Editing a nanobody against a stress-response A/B barrel protein

The target is a stress-response A/B barrel domain-containing protein from Bacteroidota: MIHHIVMFKLSDTENRALKEHNKRELKKRLEALPPKIDVIRSMEVGINVKESPRAFDVVLVSTFDNLDDLETYRVHPAHQEVVSYVGQIREQTASVDYEM

The starting binder is a 125-residue nanobody: DVQLVESGGGLVQPGGSLRLSCAASGRTFSTYAMGWFRQAPGKEREFVVAIFPGGTTVDAVSLEGRFTISRDNAKNTVYLQINSLRPEDTAVYYCASVIADFDTVTYKAESYDYWGQGTLVTVSS

Predicted starting complex, target first:
Amino acid sequence: MIHHIVMFKLSDTENRALKEHNKRELKKRLEALPPKIDVIRSMEVGINVKESPRAFDVVLVSTFDNLDDLETYRVHPAHQEVVSYVGQIREQTASVDYEM
Amino acid sequence: DVQLVESGGGLVQPGGSLRLSCAASGRTFSTYAMGWFRQAPGKEREFVVAIFPGGTTVDAVSLEGRFTISRDNAKNTVYLQINSLRPEDTAVYYCASVIADFDTVTYKAESYDYWGQGTLVTVSS
């Protein structure tokens, strides 16, 4: 089983309400993926609640059967729509893919 | 495997315009972020412009919007429109691709997995 973890740091804006909206919108878009993409075994999306200079804003925690299924997810049109959105609002990402 | 072939380079006068094409083959084109880079003689390869699968673009700020990227998924082709050409735009222009993901950083050459052979643009007076 593959665990796919992604942390997103969203771009700072002068408008705090916009940054909070973008966090919720990203969460909403990510959570819409499991009904559309059969290879997603599990998916959780969290918004950070503890502010610090090093904290990221949103975390994706997901699982897949194997790396081939992770690749199927990665190229899926629904996932690519979220990738395009992330490209507009993201400052930084970090990821880990591990097997258990 | 992906193959990228650039075309449309040539000799142009200052102030002119040129459209470069990059034809892609292989895997599904619609999942690729596509970028244009250039390398002038004696200089390092530099980022010009890129486009995500969904159409979002990223431009090099120093190029002041004179370079416009577009894509035609039906033809598996990405284009670079270059306007108001200057002698300093003389370079080999390279097309590059990578399957887009959340961590794709389009302005870094090391983010791209596949590269074309390049097409030469020469701007002279």

The site is largely helical, centred on target residues Tyr73 to Gln88. From the binder's CDR3 loop, Phe102 sits in a mostly nonpolar pocket formed by target Val6, Phe8, Leu30, His79, Val82, Val83 and Val86. The nearby binder backbone hydrogen-bonds to target Arg74, Gln80 and Arg90. CDR2 meets target Gln80, Ser84 and Gln88, while CDR1 rests against target Val75.

All structures and binding effects here are computed, and none has been measured. Numbering is sequential along each chain, and every edit is in the binder. Each mutant is compared with its parent sequence, the best design so far.

1. Does Gly55→Leu + Phe102→Asn + Thr104→Asn weaken or strengthen association with the target? It is predicted to weaken it. In the parent, Gly55 grazes target Ser84, Phe102 fills the pocket, and the Thr104 backbone bonds to target Arg90. The mutant cannot be placed reliably. Small, polar asparagine seems a poor substitute for a buried ring, though the other edits may contribute.

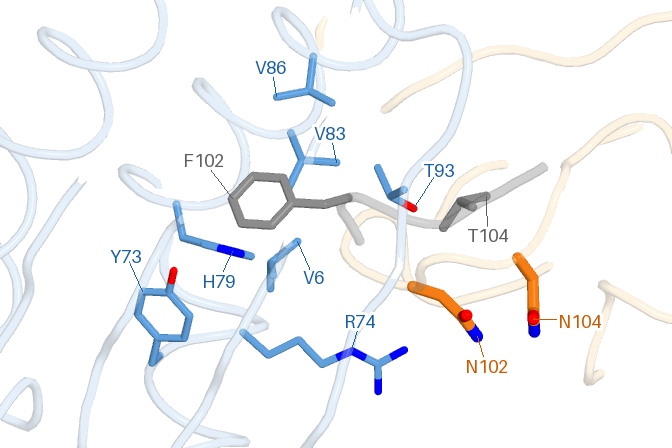
Phe102→Asn and Thr104→Asn overlaid on the parent's pose near target Val6, His79 and Val83, with old side chains gray, new ones orange and target residues blue. Here and below, any dashes link polar atoms that lie close in one sampled model; the text goes by what most predictions agree on, which may be fewer bonds.

2. Is binding increased, decreased or unchanged by Asp101→Leu + Phe102→Asn? Decreased, by prediction. Leucine cannot form the salt bridge that binder Asp101 makes with target Arg74, and asparagine offers the pocket little nonpolar surface. Either could matter, and no dependable pose emerges.

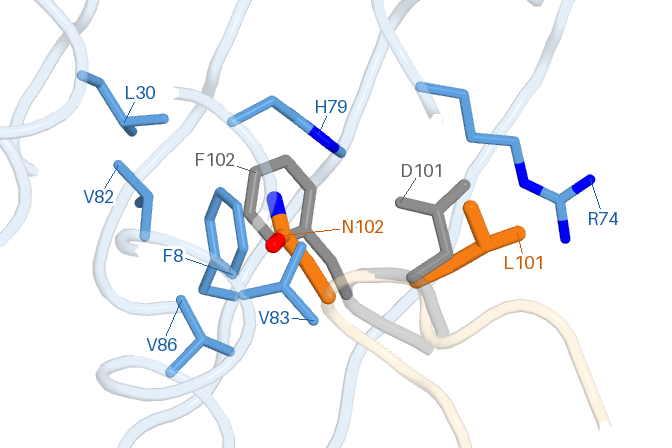
Asp101→Leu and Phe102→Asn overlaid on the parent's pose near target Phe8, Arg74 and His79.

3. Following Thr56→Ser + Asp101→Ile + Asp103→Asn, how does the binder compare with the parent sequence? It is expected to bind worse. In the parent, Thr56 hydrogen-bonds to target Ser84 and Gln88, Asp101 pairs with target Arg74, and Asp103 skims target Arg90 and Thr93. The mutant sheds a methyl group and two negative charges, and its placement is uncertain even with Phe102 intact.

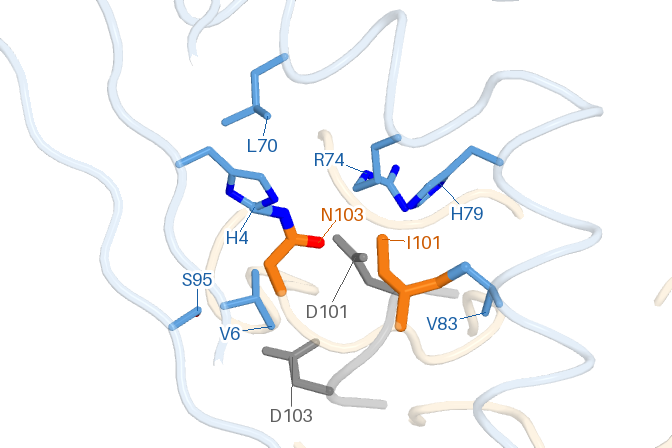
Asp101→Ile and Asp103→Asn with target Arg74, His79 and Val83.

4. Is Phe52→Tyr + Phe102→His a good or bad idea for binding? A bad one, as predicted binding drops. Binder Phe52, in CDR2, only brushes target Val83 and Gly87. Histidine keeps a ring at 102, but a smaller, more polar one that probably suits the pocket less. The new contacts are too uncertain to interpret.

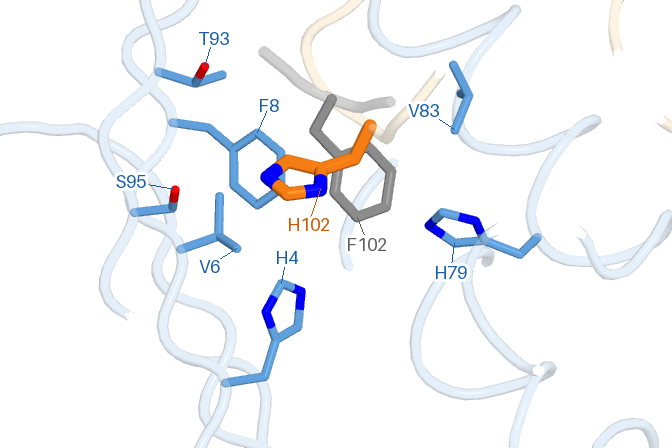
Phe102→His with target Val6, Phe8 and His79.

5. What happens to binding when the binder carries Gly54→Gln + Gly55→Tyr + Phe102→Ile? It is predicted to deteriorate, with no trustworthy pose. Both CDR2 glycines lie lightly against target Ser84, so the edits add bulk close to the helix. Isoleucine is nonpolar, but its branched shape may not replace a flat ring.

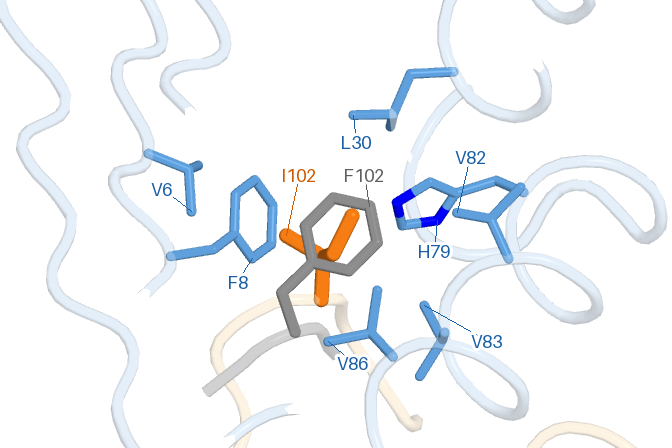
Phe102→Ile with target Phe8, Leu30 and Val86.

6. Does Thr56→Leu + Phe102→His weaken or strengthen the association? It weakens it in the model, which settles on no reliable arrangement. Leucine lacks the hydroxyl that threonine offers target Ser84 and Gln88, and histidine again makes the pocket residue more polar. Their effects cannot be separated.

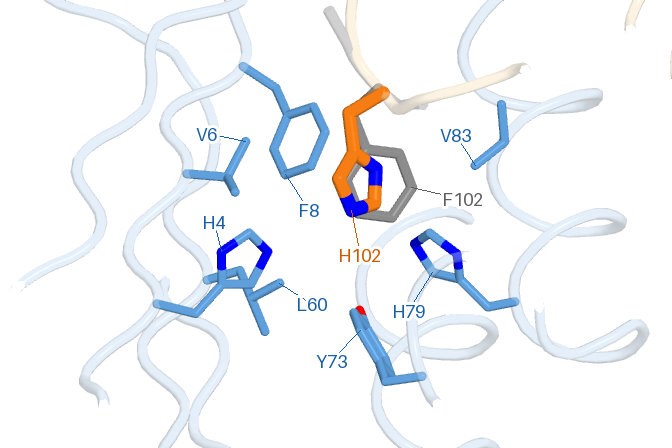
Phe102→His with target Phe8, Leu60 and Tyr73.

7. Is binding increased, decreased or unchanged by Gly54→Asp + Asp103→Gly? Predicted binding is increased. Binder Asp54 hydrogen-bonds to target Ser84, which glycine only grazed. Position 103 stays marginal to target Arg90 and Thr93, and binder Asp101 loses its salt bridge to target Arg74, so that pairing appears dispensable. The new bond, a more flexible CDR3 or both may explain the gain. This mutant becomes the parent sequence.

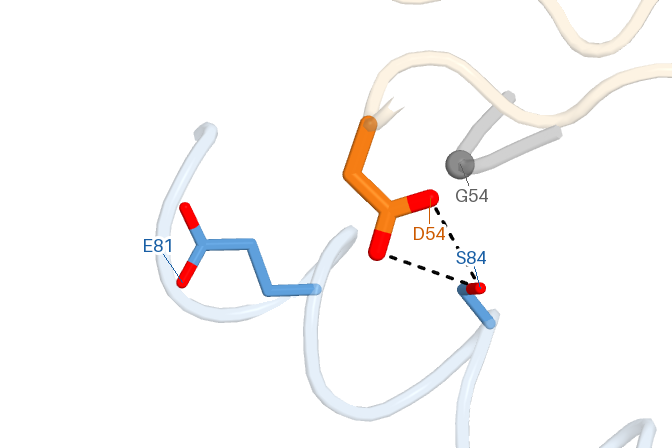
Gly54→Asp with target Glu81 and Ser84.

8. Following Thr31→Leu + Gly103→Asp, how does the binder compare with the parent sequence? Its computed binding is worse. Position 31, in CDR1, still skims target Val75 and Gln80, and position 103 still skims target Arg90 and Thr93. Binder Asp101 even gains packing against target Arg74, so the contacts do not explain the decline.

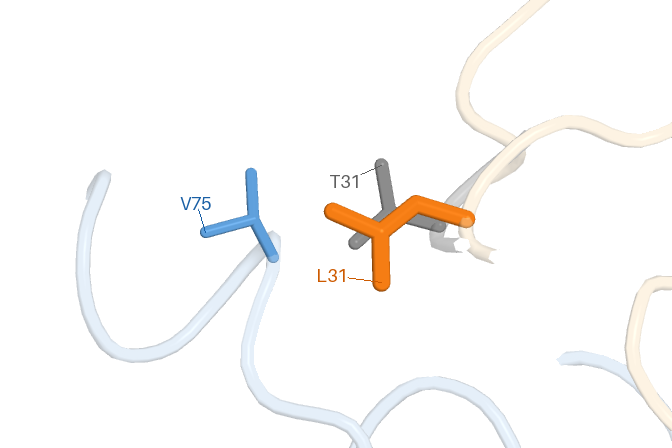
Thr31→Leu with target Val75.

9. Is Thr31→Asn + Phe102→Tyr a good or bad idea? A bad one, with a large fall in predicted binding and no credible pose. Binder Thr31 is peripheral, whereas Phe102 fills the pocket and, in this parent, bonds through its backbone to target Arg90. Burying tyrosine's hydroxyl among nonpolar residues is a plausible cost, although that edit is not tested alone.

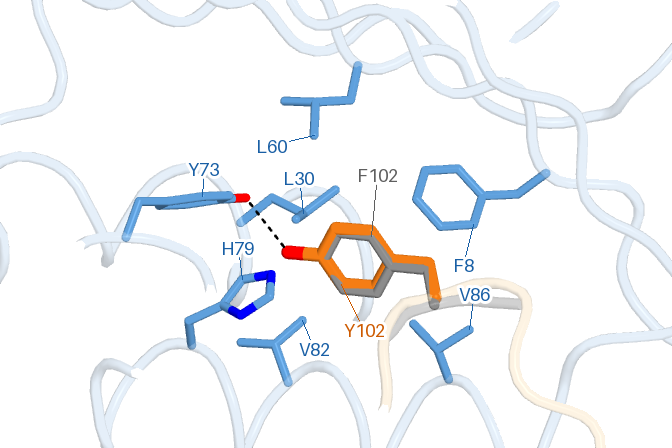
Phe102→Tyr with target Phe8, Leu30 and Leu60.

10. What happens to binding with Thr31→Leu + Thr56→Asn + Ala100→Pro? It is expected to deteriorate. Leu31 loses a faint contact with target Gln80, and Asn56 keeps the bond to target Ser84 but gives up packing on Gln88. In CDR3, Pro100 retains the backbone bond to target Gln80 and adds packing on Gln80 and Val83. Proline's rigidity might offset that extra contact.

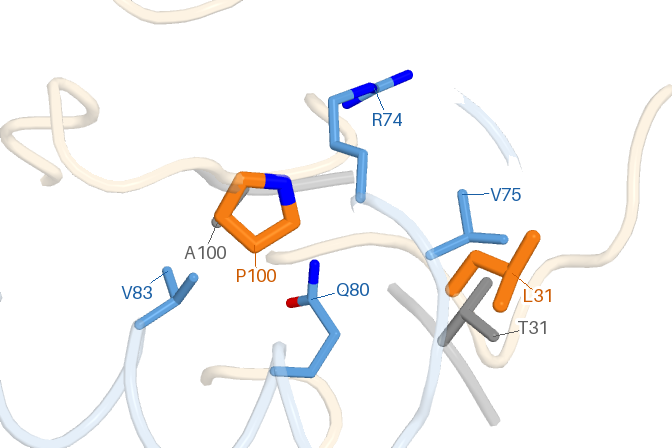
Ala100→Pro and Thr31→Leu with target Val75, Gln80 and Val83.

11. Does Phe102→Trp + Gly103→Ser weaken or strengthen the association? It is predicted to weaken it greatly, leaving the binder's position unresolved. Binder Gly103 hardly meets the target, while Phe102 is surrounded by it. Tryptophan's double ring may be too large for the pocket, though serine's share is unknown.

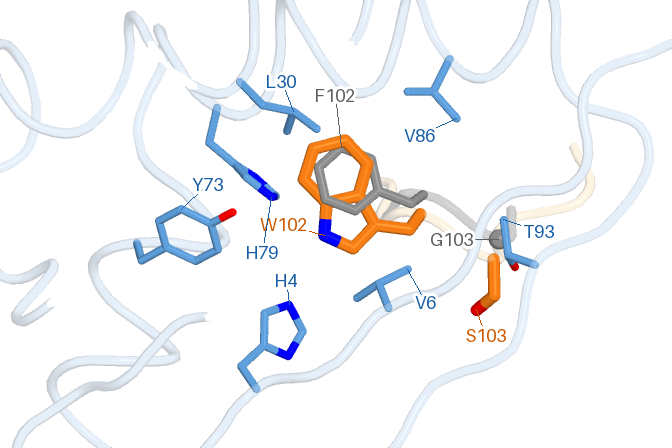
Phe102→Trp and Gly103→Ser with target Val6, Leu30, His79 and Thr93.

12. Is binding increased, decreased or unchanged by Thr31→Val + Gly103→Ser? About unchanged, by prediction. Val31 keeps threonine's glancing contact with target Val75 and Gln80, and Ser103 keeps glycine's with target Arg90 and Thr93. These edge positions seem to tolerate modest changes. The parent sequence is retained.

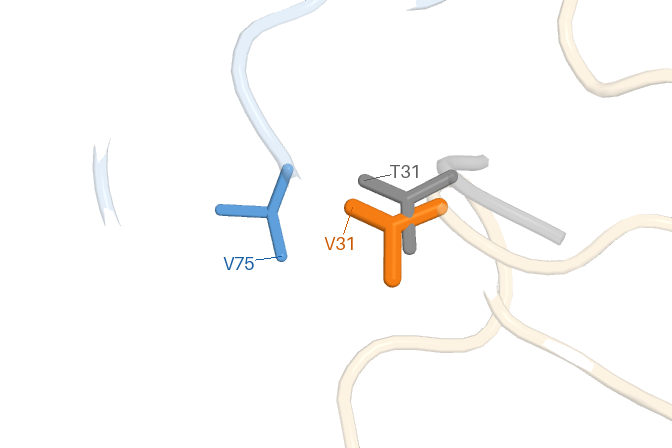
Thr31→Val with target Val75.

13. Following Phe52→Val + Phe102→Gln, how does the binder compare with the parent sequence? It is modelled as binding far worse, without a dependable pose. In this parent, Phe52 packs against target Val83 and Ser84. Shrinking it while giving the pocket a flexible, polar glutamine probably sacrifices packing in both places.

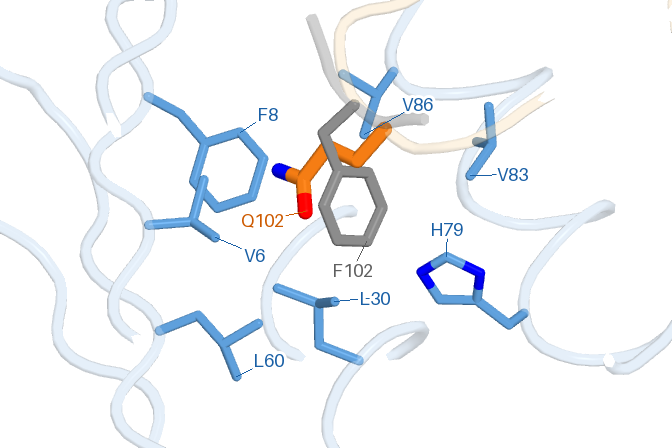
Phe102→Gln overlaid on the parent's pose near target Phe8, Leu30 and Val83.

14. Is Phe52→Leu + Ile99→Leu a good or bad idea? A bad one, since computed binding drops. In CDR3, Leu99 preserves the backbone bond to target Arg74 and the packing on Arg74 and Val75. Leu52, however, loses target Val83 and only grazes Ser84, while binder Thr56 stops packing against target Gln88. Looser CDR2 contact is the likelier explanation.

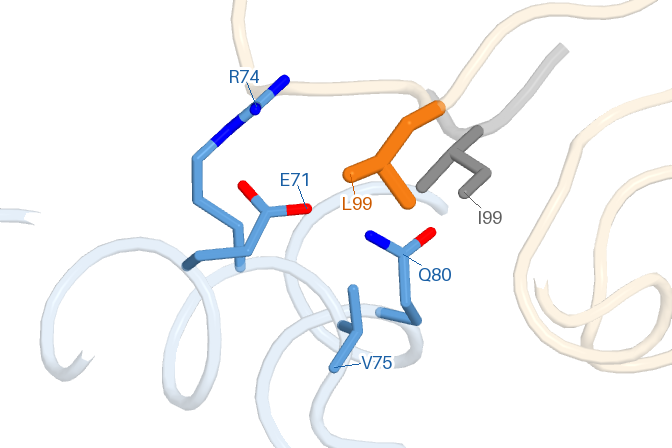
Ile99→Leu with target Arg74, Val75 and Gln80.

15. What happens to binding with Thr56→Asn + Val105→Ile + Thr106→Leu? It is predicted to improve greatly. Asn56 holds the bond to target Ser84 but loses packing on Gln88. In CDR3, Ile105 only brushes target Arg90, as valine did, and position 106 has no lasting target contact before or after. The contacts do not explain the gain, though the larger nonpolar side chains might stabilize the loop. All three edits enter the parent sequence.

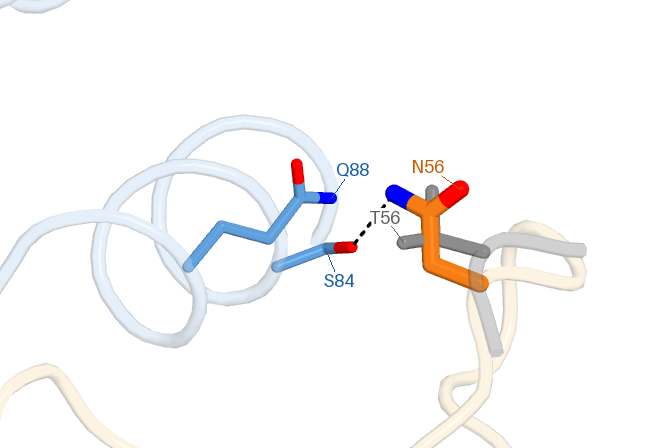
Thr56→Asn with target Ser84 and Gln88.

16. Does Phe52→Tyr + Asn56→Val weaken or strengthen the association? It strengthens it in the model. Tyr52 keeps the ring against target Val83 and Ser84, and Val56 trades a hydrogen bond to target Ser84 for packing on Ser84 and Gln88. Binder Thr31 loses the packing it has on target Val75 in the parent. A snug fit along the helix may outweigh these losses. Both edits are carried forward.

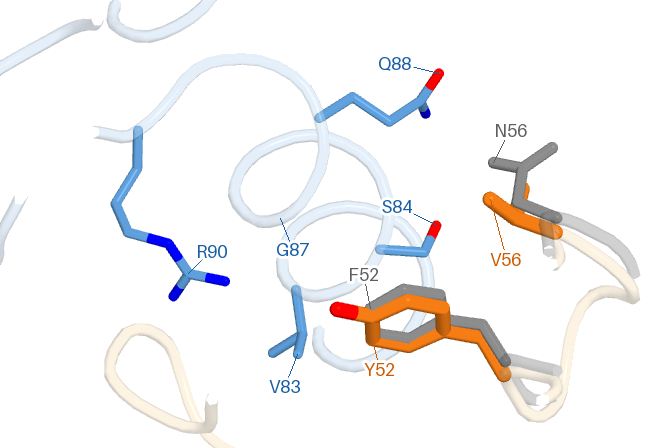
Phe52→Tyr and Asn56→Val with target Val83, Ser84 and Gln88.

17. Is binding increased, decreased or unchanged by Tyr52→Phe + Ala100→Pro + Gly103→Asp? Predicted binding is decreased. Phe52 still rests on target Val83 and Ser84. Pro100 keeps the backbone bond to target Gln80 and adds packing there and on Val83, and binder Asp101 gains contact with target Arg74. The contacts do not account for the decline, but replacing alanine and glycine may restrict the shape of CDR3.

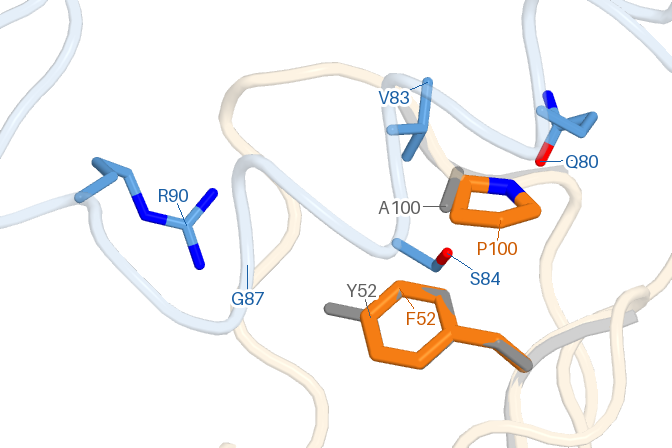
Tyr52→Phe and Ala100→Pro with target Gln80, Val83 and Ser84.

The best design is mutant 16, which has a confidently modelled interface and is predicted to bind far better than the start. It carries Phe52→Tyr + Gly54→Asp + Thr56→Val + Asp103→Gly + Val105→Ile + Thr106→Leu.

Its sequence is: DVQLVESGGGLVQPGGSLRLSCAASGRTFSTYAMGWFRQAPGKEREFVVAIYPDGVTVDAVSLEGRFTISRDNAKNTVYLQINSLRPEDTAVYYCASVIADFGTILYKAESYDYWGQGTLVTVSS

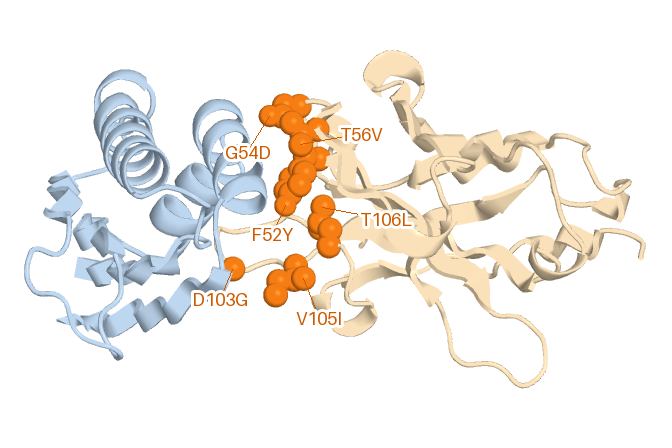
The final complex, with the target pale blue, the binder pale orange and side chains that differ from the start as orange spheres.

Against this target, the predictions favor phenylalanine at binder position 102, seated in the mostly nonpolar pocket. Around it, the backbone at 99, 100, 102 and 104 hydrogen-bonds to target Arg74, Gln80 and Arg90. In CDR2, they favor an aromatic ring at 52 against target Val83 and Ser84, aspartate at 54 to bond with Ser84, and compact, nonpolar valine at 56 against Ser84 and Gln88. They also favor a small, uncharged residue at binder 103 and larger nonpolar ones at 105 and 106, despite little direct contact. All these preferences are inferred from combined edits.

The predictions argue most consistently against replacing Phe102, since every mutant with Asn, His, Ile, Tyr, Trp or Gln there fares worse. Leucine at 31, aliphatic residues at 52, proline at 100 and a return to aspartate at 103 also appear only in mutants with poorer predicted binding, even where contacts are gained.